The target is a bacterial HPr domain-containing protein.

Target sequence: MVKEIMLHSAEDLRQFMYLAMQSVEDIGVHTVEGKIADAKSILGLMALDYNKPVRVVTEDPHFLKQIDRWAE

Starting nanobody, numbered sequentially along the chain: QVQLVESGGGMVQPGGSLRLSCAASGFTVGDYQMAWVRRAPGKGPEWVSTIDEGTDDTYYADSVKGRFTISRDNAKNTLYLQMNSLKPEDTALYYCARFDISDSEGGVSIRSYWGQGTQVTVSS

Here is the predicted structure of the unmutated complex.
Amino acid sequence: MVKEIMLHSAEDLRQFMYLAMQSVEDIGVHTVEGKIADAKSILGLMALDYNKPVRVVTEDPHFLKQIDRWAE
Amino acid sequence: QVQLVESGGGMVQPGGSLRLSCAASGFTVGDYQMAWVRRAPGKGPEWVSTIDEGTDDTYYADSVKGRFTISRDNAKNTLYLQMNSLKPEDTALYYCARFDISDSEGGVSIRSYWGQGTQVTVSS
């Protein structure tokens, strides 16, 4: 399952990470440049470009609904 | 102004335990997301554990879950990593890190501050 989102602020990213850490499923974040990070790892997220939308890939339907506020 | 100093590393046999300490100055450890990251010989950095600011919520990489415990003592301004049931693959230089998530001209950015690391060697 996939959703494209845009994180516009530091608060958005903090909230996104918090929600991802509550999920028991893997939460993947993919960029247009082809980078892939685990949303639960700050080290991986540090390497991504947040000036562009990112693709969230997961099997957690509840998490996907929670991130609808950032959907584009 | 931000300074992180790790200590408590050493040589230990498989199955042993160590407690790492990270003394912080220039900021209060409870106000920031703090993490332990390790770098094994010839490998890139690997995230180990995170503790959230303001809470006791803790998170671990799958490779260390159930064996490692991150904690902090705000009165001593110190972060800890208790490592139990150590394995040879835990051999690495262990860093304490502070992560700042902030807004920038180009959007959201994450900045990191690191200590010098403390060596942990698990060998029979």
């Amino acid at each position: 399952m996939v959703k494209e989102i845009m994180l516009h602020s530091a608060e958005d990213l903090r909230q996104f990470m918090y929600l991802a850490m509550q999920s028991v499923e893997d939460i993947g974040v993919h960029t247009v440049e082809g980078k892939i990070a685990d949303a639960k790892s700050i080290l991986g997220l540090m390497a991504l470009d947040y000036n562009k939308p990112v693709r969230v890939v997961t099997e957690d339907p509840h998490f996907l609904k929670q991130i609808d506020r950032w959907a584009e | 102004q931000v300074q992180l100093v790790e200590s408590g590393g050493g040589m230990v046999q498989p199955g042993g335990s160590l407690r790492l300490s990270c003394a912080a100055s220039g900021f209060t450890v409870g106000d920031y997301q703090m993490a332990w990251v390790r770098r094994a010989p010839g490998k890139g950095p690997e995230w180990v554990s995170t503790i959230d600011e303001g809470t006791d919520d803790t998170y671990y990489a799958d490779s260390v879950k159930g064996r490692f415990t991150i904690s902090r003592d705000n009165a001593k301004n110190t972060l800890y990593l208790q490592m139990n049931s150590l394995k040879p693959e835990d051999t690495a230089l262990y860093y304490c890190a502070r992560f700042d998530i902030s807004d920038s001209e180009g959007g959201v950015s994450i900045r990191s501050y690191w200590g010098q690391g403390t060596q942990v060697t698990v060998s029979s």

All structures and binding changes described here are computational predictions, not experimental observations.

## Mutant 1: F99V

Engineered into the starting nanobody, our first template, F99V is predicted to loosen binding sharply. The binder's F99 sits in CDR3 and rests against I42 and M46 on a target helix. With valine there, the model cannot place the binder reliably. Valine is still hydrophobic, so the likely problem is that it is too short to fill the space the ring occupies.

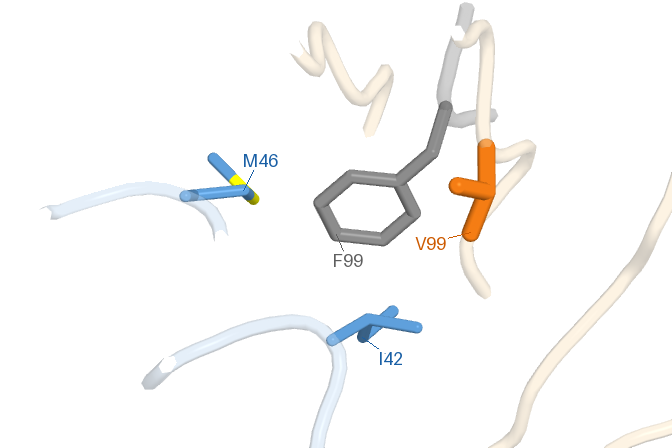
F99V beside target I42 and M46, with the old side chain in gray, the new one in orange and target residues in blue. In every panel, a dashed line is a polar contact in that particular model; the text goes by what most predictions agree on, which may be fewer bonds.

## Mutant 2: F99Y

With F99Y in place, the binder is predicted to fall far short of the template. Again no dependable complex emerges, although the ring is retained and only a hydroxyl is added. Burying that polar group near target I42 and M46 probably costs it its water without supplying a good partner. F99 stays.

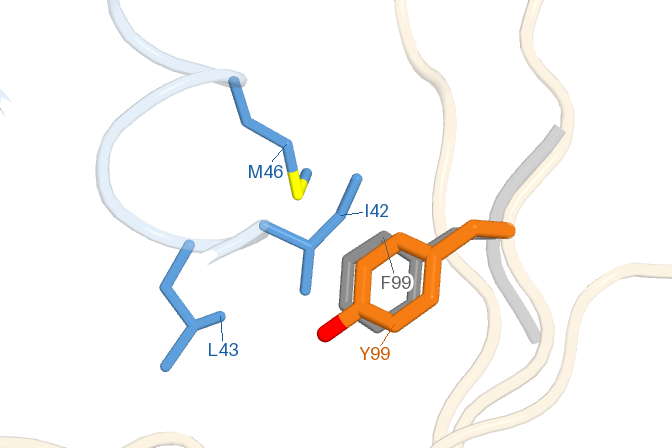
F99Y with target I42, L43 and M46.

## Mutant 3: Q33L

The binder with Q33L is a comparable hit to the template in the prediction. In CDR1, Q33 only grazes target M17 and I42. Leucine settles against I42, and the binder's I101 picks up target M17. A nonpolar side chain seems a reasonable match for these neighbours, but the added packing brings no clear benefit here, and the template keeps Q33.

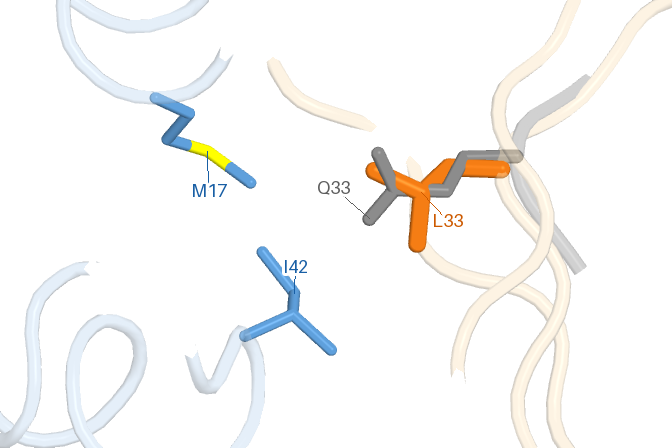
Q33L near target M17 and I42.

## Mutant 4: Q33F, G106D and I110F

Together, Q33F, G106D and I110F are likely a wash for computed binding. F33 lies against target M17 and I42. In CDR3, F110 keeps the isoleucine's contacts with target L13, I42, L45 and M46 and extends to Y50, while framework V37 gains target L43.

On the other side of the ledger, D106 loses the backbone hydrogen bond that glycine makes to target N51, the binder's I101 slips off target L13 and I42, and its D103 stops packing against target A10. Gains and losses may cancel, though the individual effects cannot be separated. None of the three is carried forward.

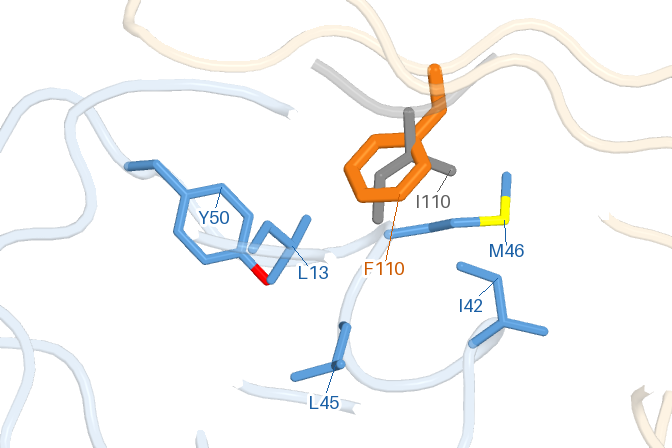
I110F among target L13, I42, L45, M46 and Y50.

## Mutant 5: V108P

Relative to the template, V108P is predicted to be beneficial for binding. Valine at this CDR3 position touches target S9, A10, L13 and Y50. Proline gives up A10, keeps the others and adds L7 and H8 in the target loop. Nearby, the binder's I101 gains target M17 and the hydrogen bond from G106 to target N51 now joins the two backbones, although D103 loses its packing against target S9 and A10.

Proline's compact ring plausibly fits this surface well, and its restricted backbone may steady CDR3. This mutant becomes the template.

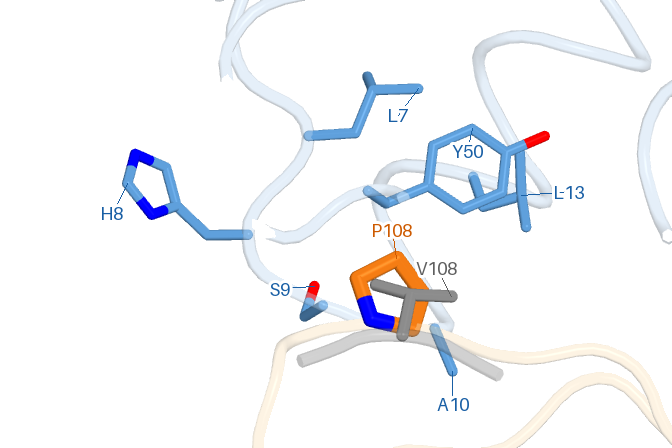
V108P against target L7, H8, S9, A10, L13 and Y50.

## Mutant 6: Y59I, F99M and P108W

Carrying Y59I, F99M and P108W, the modelled binder underperforms the template by a wide margin and has no trustworthy docking. Three contact sites change at once. In CDR2, Y59 leans on target M21 and hydrogen-bonds to Q22, a bond that isoleucine's side chain cannot make. Methionine replaces the rigid ring against target I42 and M46 with a flexible chain, and tryptophan is far bulkier than P108. Any of these could be responsible, and all are dropped.

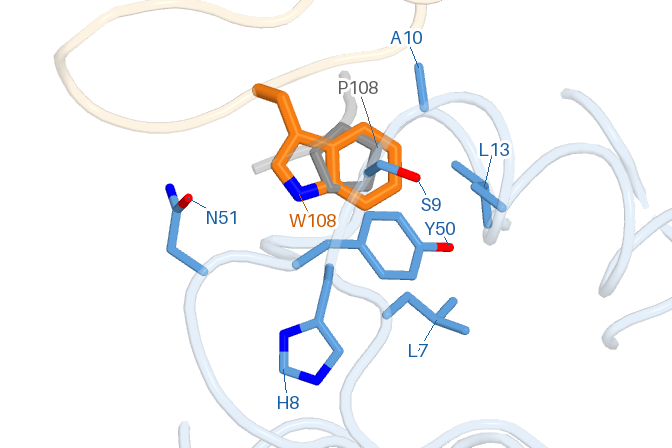
P108W with target residues L7 to A10, L13, Y50 and N51.

## Mutant 7: I101L

Introduced into the template, I101L loosens predicted binding. I101 in CDR3 spans A10, L13, R14 and M17 along a target helix and makes a backbone hydrogen bond to R14. Leucine retains only the packing with L13 and R14. The binder's D103 regains target S9, but framework P45 and W47 lose target L43 and S41, respectively. Since the two side chains are isomers, shape seems to be what counts, with isoleucine's branch near the backbone suiting this helix better. I101 stays.

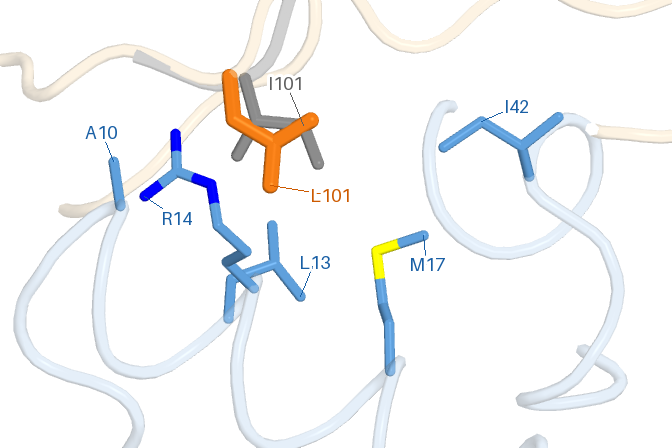
I101L beside target A10, L13, R14, M17 and I42.

## Mutant 8: I110H

With I110H in place, the binder is expected to do far worse than the template. I110 nestles among target L13, I42, L45 and M46, an entirely hydrophobic group. The mutant gives no reliable structure to inspect, but size alone is an unlikely explanation, since phenylalanine is accommodated in mutant 4. More probably, histidine's polar nitrogens are costly to bury here. The template keeps I110.

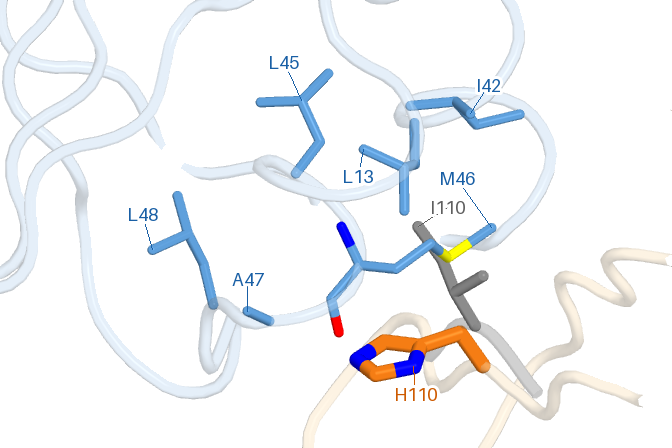
I110H with target L13, I42 and L45 to L48.

## Mutant 9: D52S, S102I and G107Y

The binder with D52S, S102I and G107Y is predicted to be a stronger hit than the template. The most visible change is in CDR3, where G107 only brushes target H8 but tyrosine lies against M6, Y50 and N51. The binder's D103 recovers its packing with target S9 and A10, while G106 loses its hydrogen bond to target N51.

In CDR2, D52 has a glancing contact with target Y18, and serine has no persistent partner. Binder position 102 skims target A10 both before and after. The new aromatic surface is the most plausible source of the gain, but this mutant does not isolate it. All three mutations enter the template.

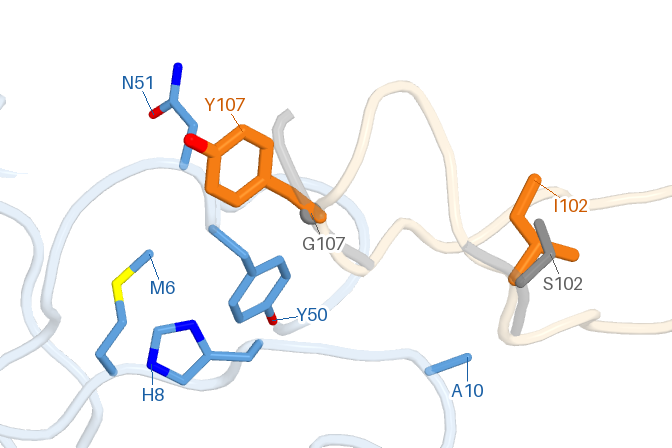
G107Y and S102I with target M6, H8, A10, Y50 and N51.

## Mutant 10: P108F

P108F is likely a major setback, according to the model. Proline fits against target L7, H8, S9, L13 and Y50, whereas phenylalanine leaves the binder without a well-defined placement. Both valine and proline are accommodated here, which suggests a site with little room for a large ring. Losing proline's backbone restraint may add to the cost, and P108 is retained.

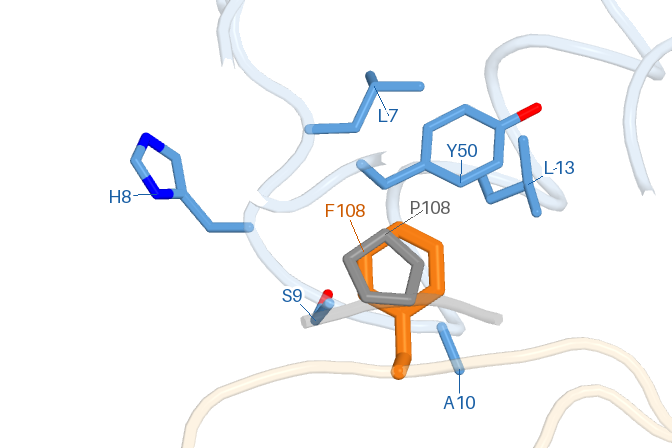
P108F against target L7, H8, S9, A10, L13 and Y50.

## Mutant 11: Y107D

Relative to the template, Y107D is predicted to be highly detrimental to binding. Aspartate still touches target N51 but loses M6 and Y50. A short, charged side chain is a poor substitute for a ring that can cover a methionine and another aromatic. This supports a real contribution from Y107, though the new charge may carry its own penalty. Tyrosine stays.

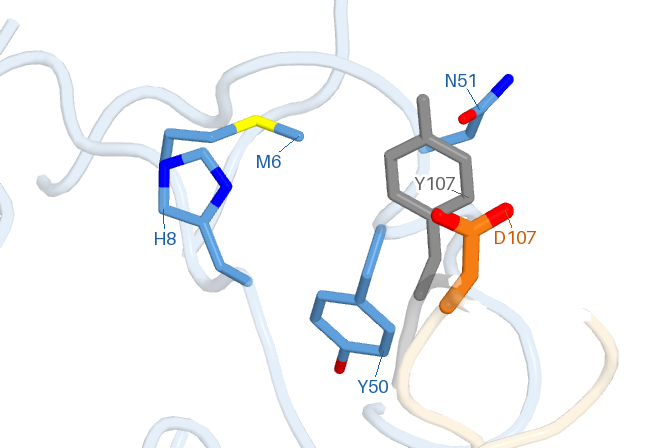
Y107D near target M6, H8, Y50 and N51.

## Mutant 12: Q33D, Y59I and P108Y

This binder, carrying Q33D, Y59I and P108Y, greatly underperforms the template in the calculation, and its position on the target is unresolved. Q33D puts a charge where glutamine now rests against target I42, Y59I removes the ring that meets target M21, and P108Y puts another large aromatic in place of proline. Given P108F, the last could be sufficient, but the other two cannot be judged separately. None is kept.

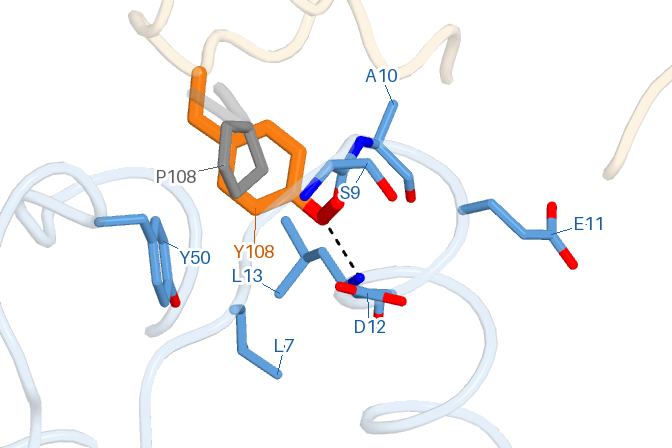
P108Y with target L7, S9 to L13 and Y50.

## Mutant 13: D103G

Built into the template, D103G is expected to weaken binding. D103 in CDR3 sits against target S9 and A10 and hydrogen-bonds to the A10 backbone, while glycine hardly reaches A10. Aspartate is well suited to the exposed backbone NH groups at the start of a helix, so losing that bond is a plausible cause, perhaps along with a floppier loop. D103 remains.

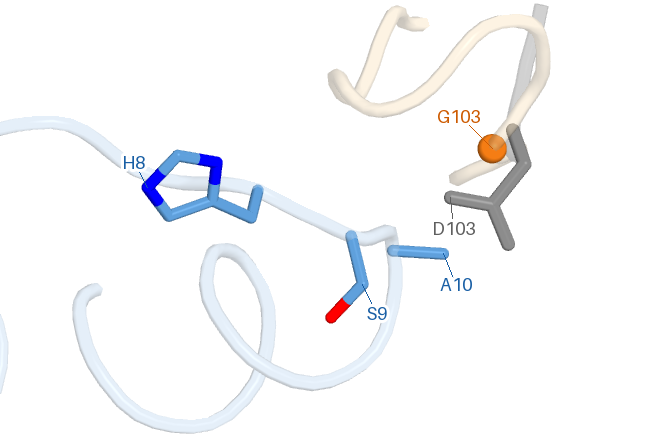
D103G beside target H8, S9 and A10.

## Mutant 14: S109K

With S109K in place, the modelled binder appears to match the template. Although this CDR3 position lies between P108 and I110, both closely engaged, neither serine nor lysine makes a lasting contact with the target. The charge presumably stays in solvent. The mutation is not carried forward.

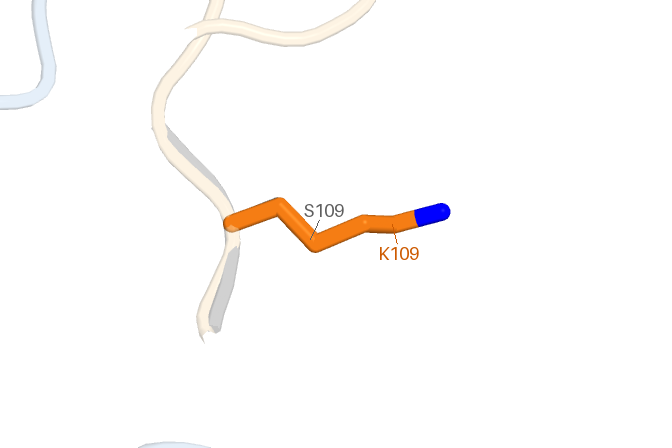
S109K, with no target residue close enough to be drawn.

## Mutant 15: I101T

The binder with I101T is a far weaker predicted hit than the template, with no convincing bound arrangement. Threonine preserves isoleucine's branching but is shorter and polar, so it probably cannot cover target A10, L13, R14 and M17 in the same way. Taken with I101L, this suggests that the site needs both the shape and the hydrophobic bulk of isoleucine, which stays.

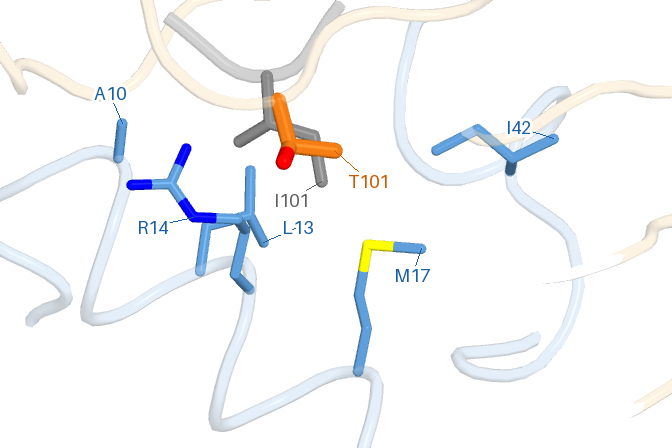
I101T laid onto the template's pose, with target A10, L13, R14, M17 and I42.

## Mutant 16: A35K

A35K is likely a severe setback for predicted binding. A35 in CDR1 makes only marginal contact with target I42, and the lysine mutant cannot be docked with confidence. Unlike lysine at binder position 109, this one would probably crowd the interface and bring a charge up against hydrophobic target I42 and L43. A residue with little contact does not necessarily have room to grow. A35 is kept.

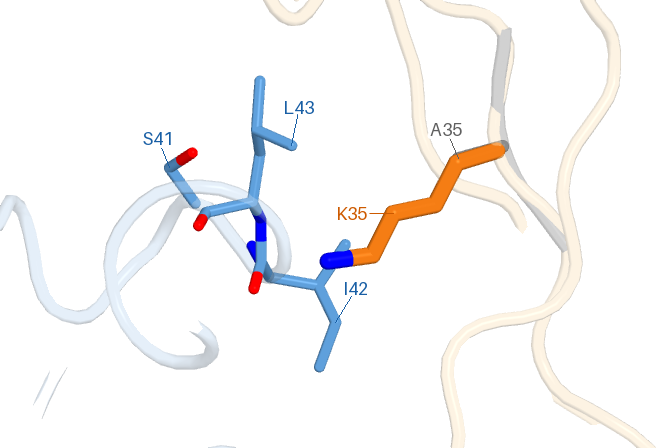
A35K laid onto the template's pose, with target S41, I42 and L43.

## Mutant 17: Q33L

Relative to the current template, Q33L is predicted to benefit binding. Glutamine touches target I42, whereas leucine packs against M17, a good nonpolar partner. Contacts also appear between the binder's W47 and target K40, its T50 and target M21, and its S52 and target Y18.

The same mutation is neutral in mutant 3, where leucine meets I42 instead. The template has since acquired D52S, S102I, G107Y and V108P, which may let this face of the binder seat differently, though the contacts do not show which of them matters. L33 joins the template.

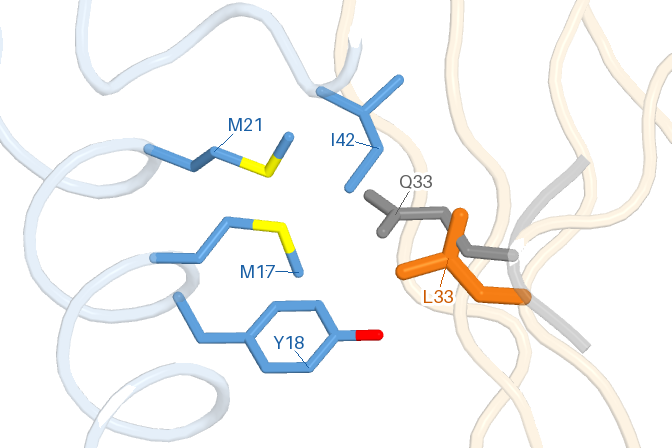
Q33L with target M17, Y18, M21 and I42.

## Mutant 18: T50Y, Y59F and P108Q

Carrying T50Y, Y59F and P108Q, the binder is computed to underperform the template heavily. Its new CDR2 tyrosine at position 50 keeps target M21, reaches I42 and hydrogen-bonds to the backbones of K40 and I42. Q108 hydrogen-bonds to the target L7 backbone and touches A10, but gives up proline's packing with L7 and H8. F59 holds target M21 but loses Y18.

Elsewhere, the binder's L33 comes off target M17, and W47 off target K40 and L43. The new hydrogen bonds apparently do not repay the lost packing, though no single mutation can be blamed. The template is unchanged.

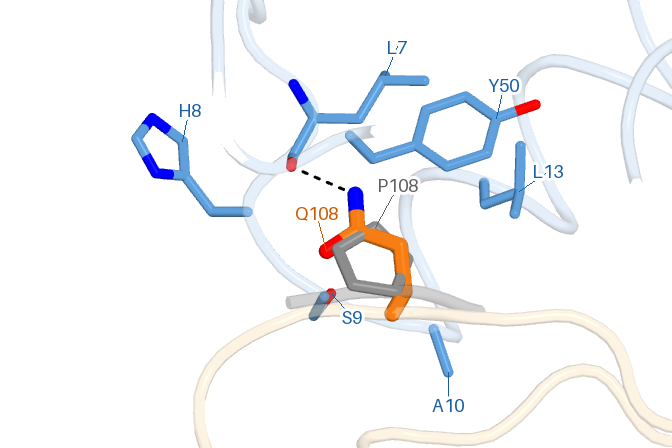
P108Q against target L7, H8, S9, A10, L13 and Y50.

## What the target wants

The best design overall is mutant 17, which differs from the start by Q33L, D52S, S102I, G107Y and V108P. It is predicted to bind far better than the starting nanobody, and its interface is modelled with confidence.

Final sequence: QVQLVESGGGMVQPGGSLRLSCAASGFTVGDYLMAWVRRAPGKGPEWVSTISEGTDDTYYADSVKGRFTISRDNAKNTLYLQMNSLKPEDTALYYCARFDIIDSEGYPSIRSYWGQGTQVTVSS

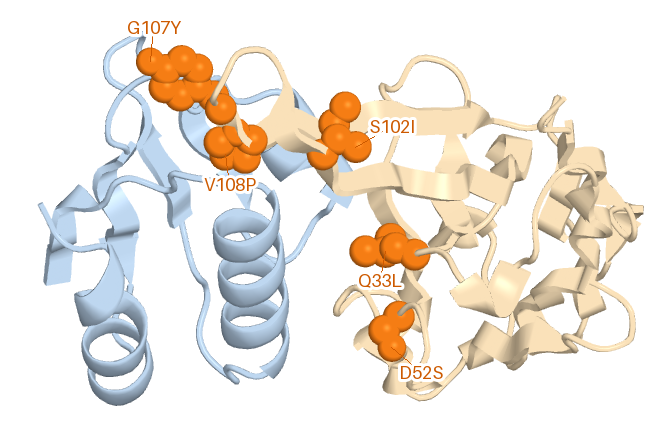
The final complex, with the target in pale blue, the binder in pale orange and side chains that differ from the start as orange spheres.

The predictions favor a binder that covers the target's hydrophobic helical surface with closely fitting nonpolar side chains, chiefly from CDR3. That means phenylalanine at 99 against target I42, L43 and M46, isoleucine at 101 along target A10, L13, R14 and M17, and a hydrophobic residue such as isoleucine at 110 among target L13, I42, L45 and M46. Toward the target's loops, they favor a compact proline at 108, tyrosine at 107 over target M6, Y50 and N51, and aspartate at 103 bonded to the target A10 backbone.

Around this core, leucine at 33 is favored against target M17, at least in the final background. In the model, framework V37, P45, W47 and W114 surround target L43, CDR2 covers target Y18 and M21, and the binder's E53 forms a salt bridge with target R14, although no single mutation tests these contacts.

The predictions argue against polar groups at binder positions 99, 101 and 110, a smaller side chain at 99, a large ring at 108, lysine at 35, aspartate at 107 and glycine at 103. Even isoleucine to leucine at 101 carries a predicted cost, so a side chain has to match this surface in shape as well as in hydrophobicity.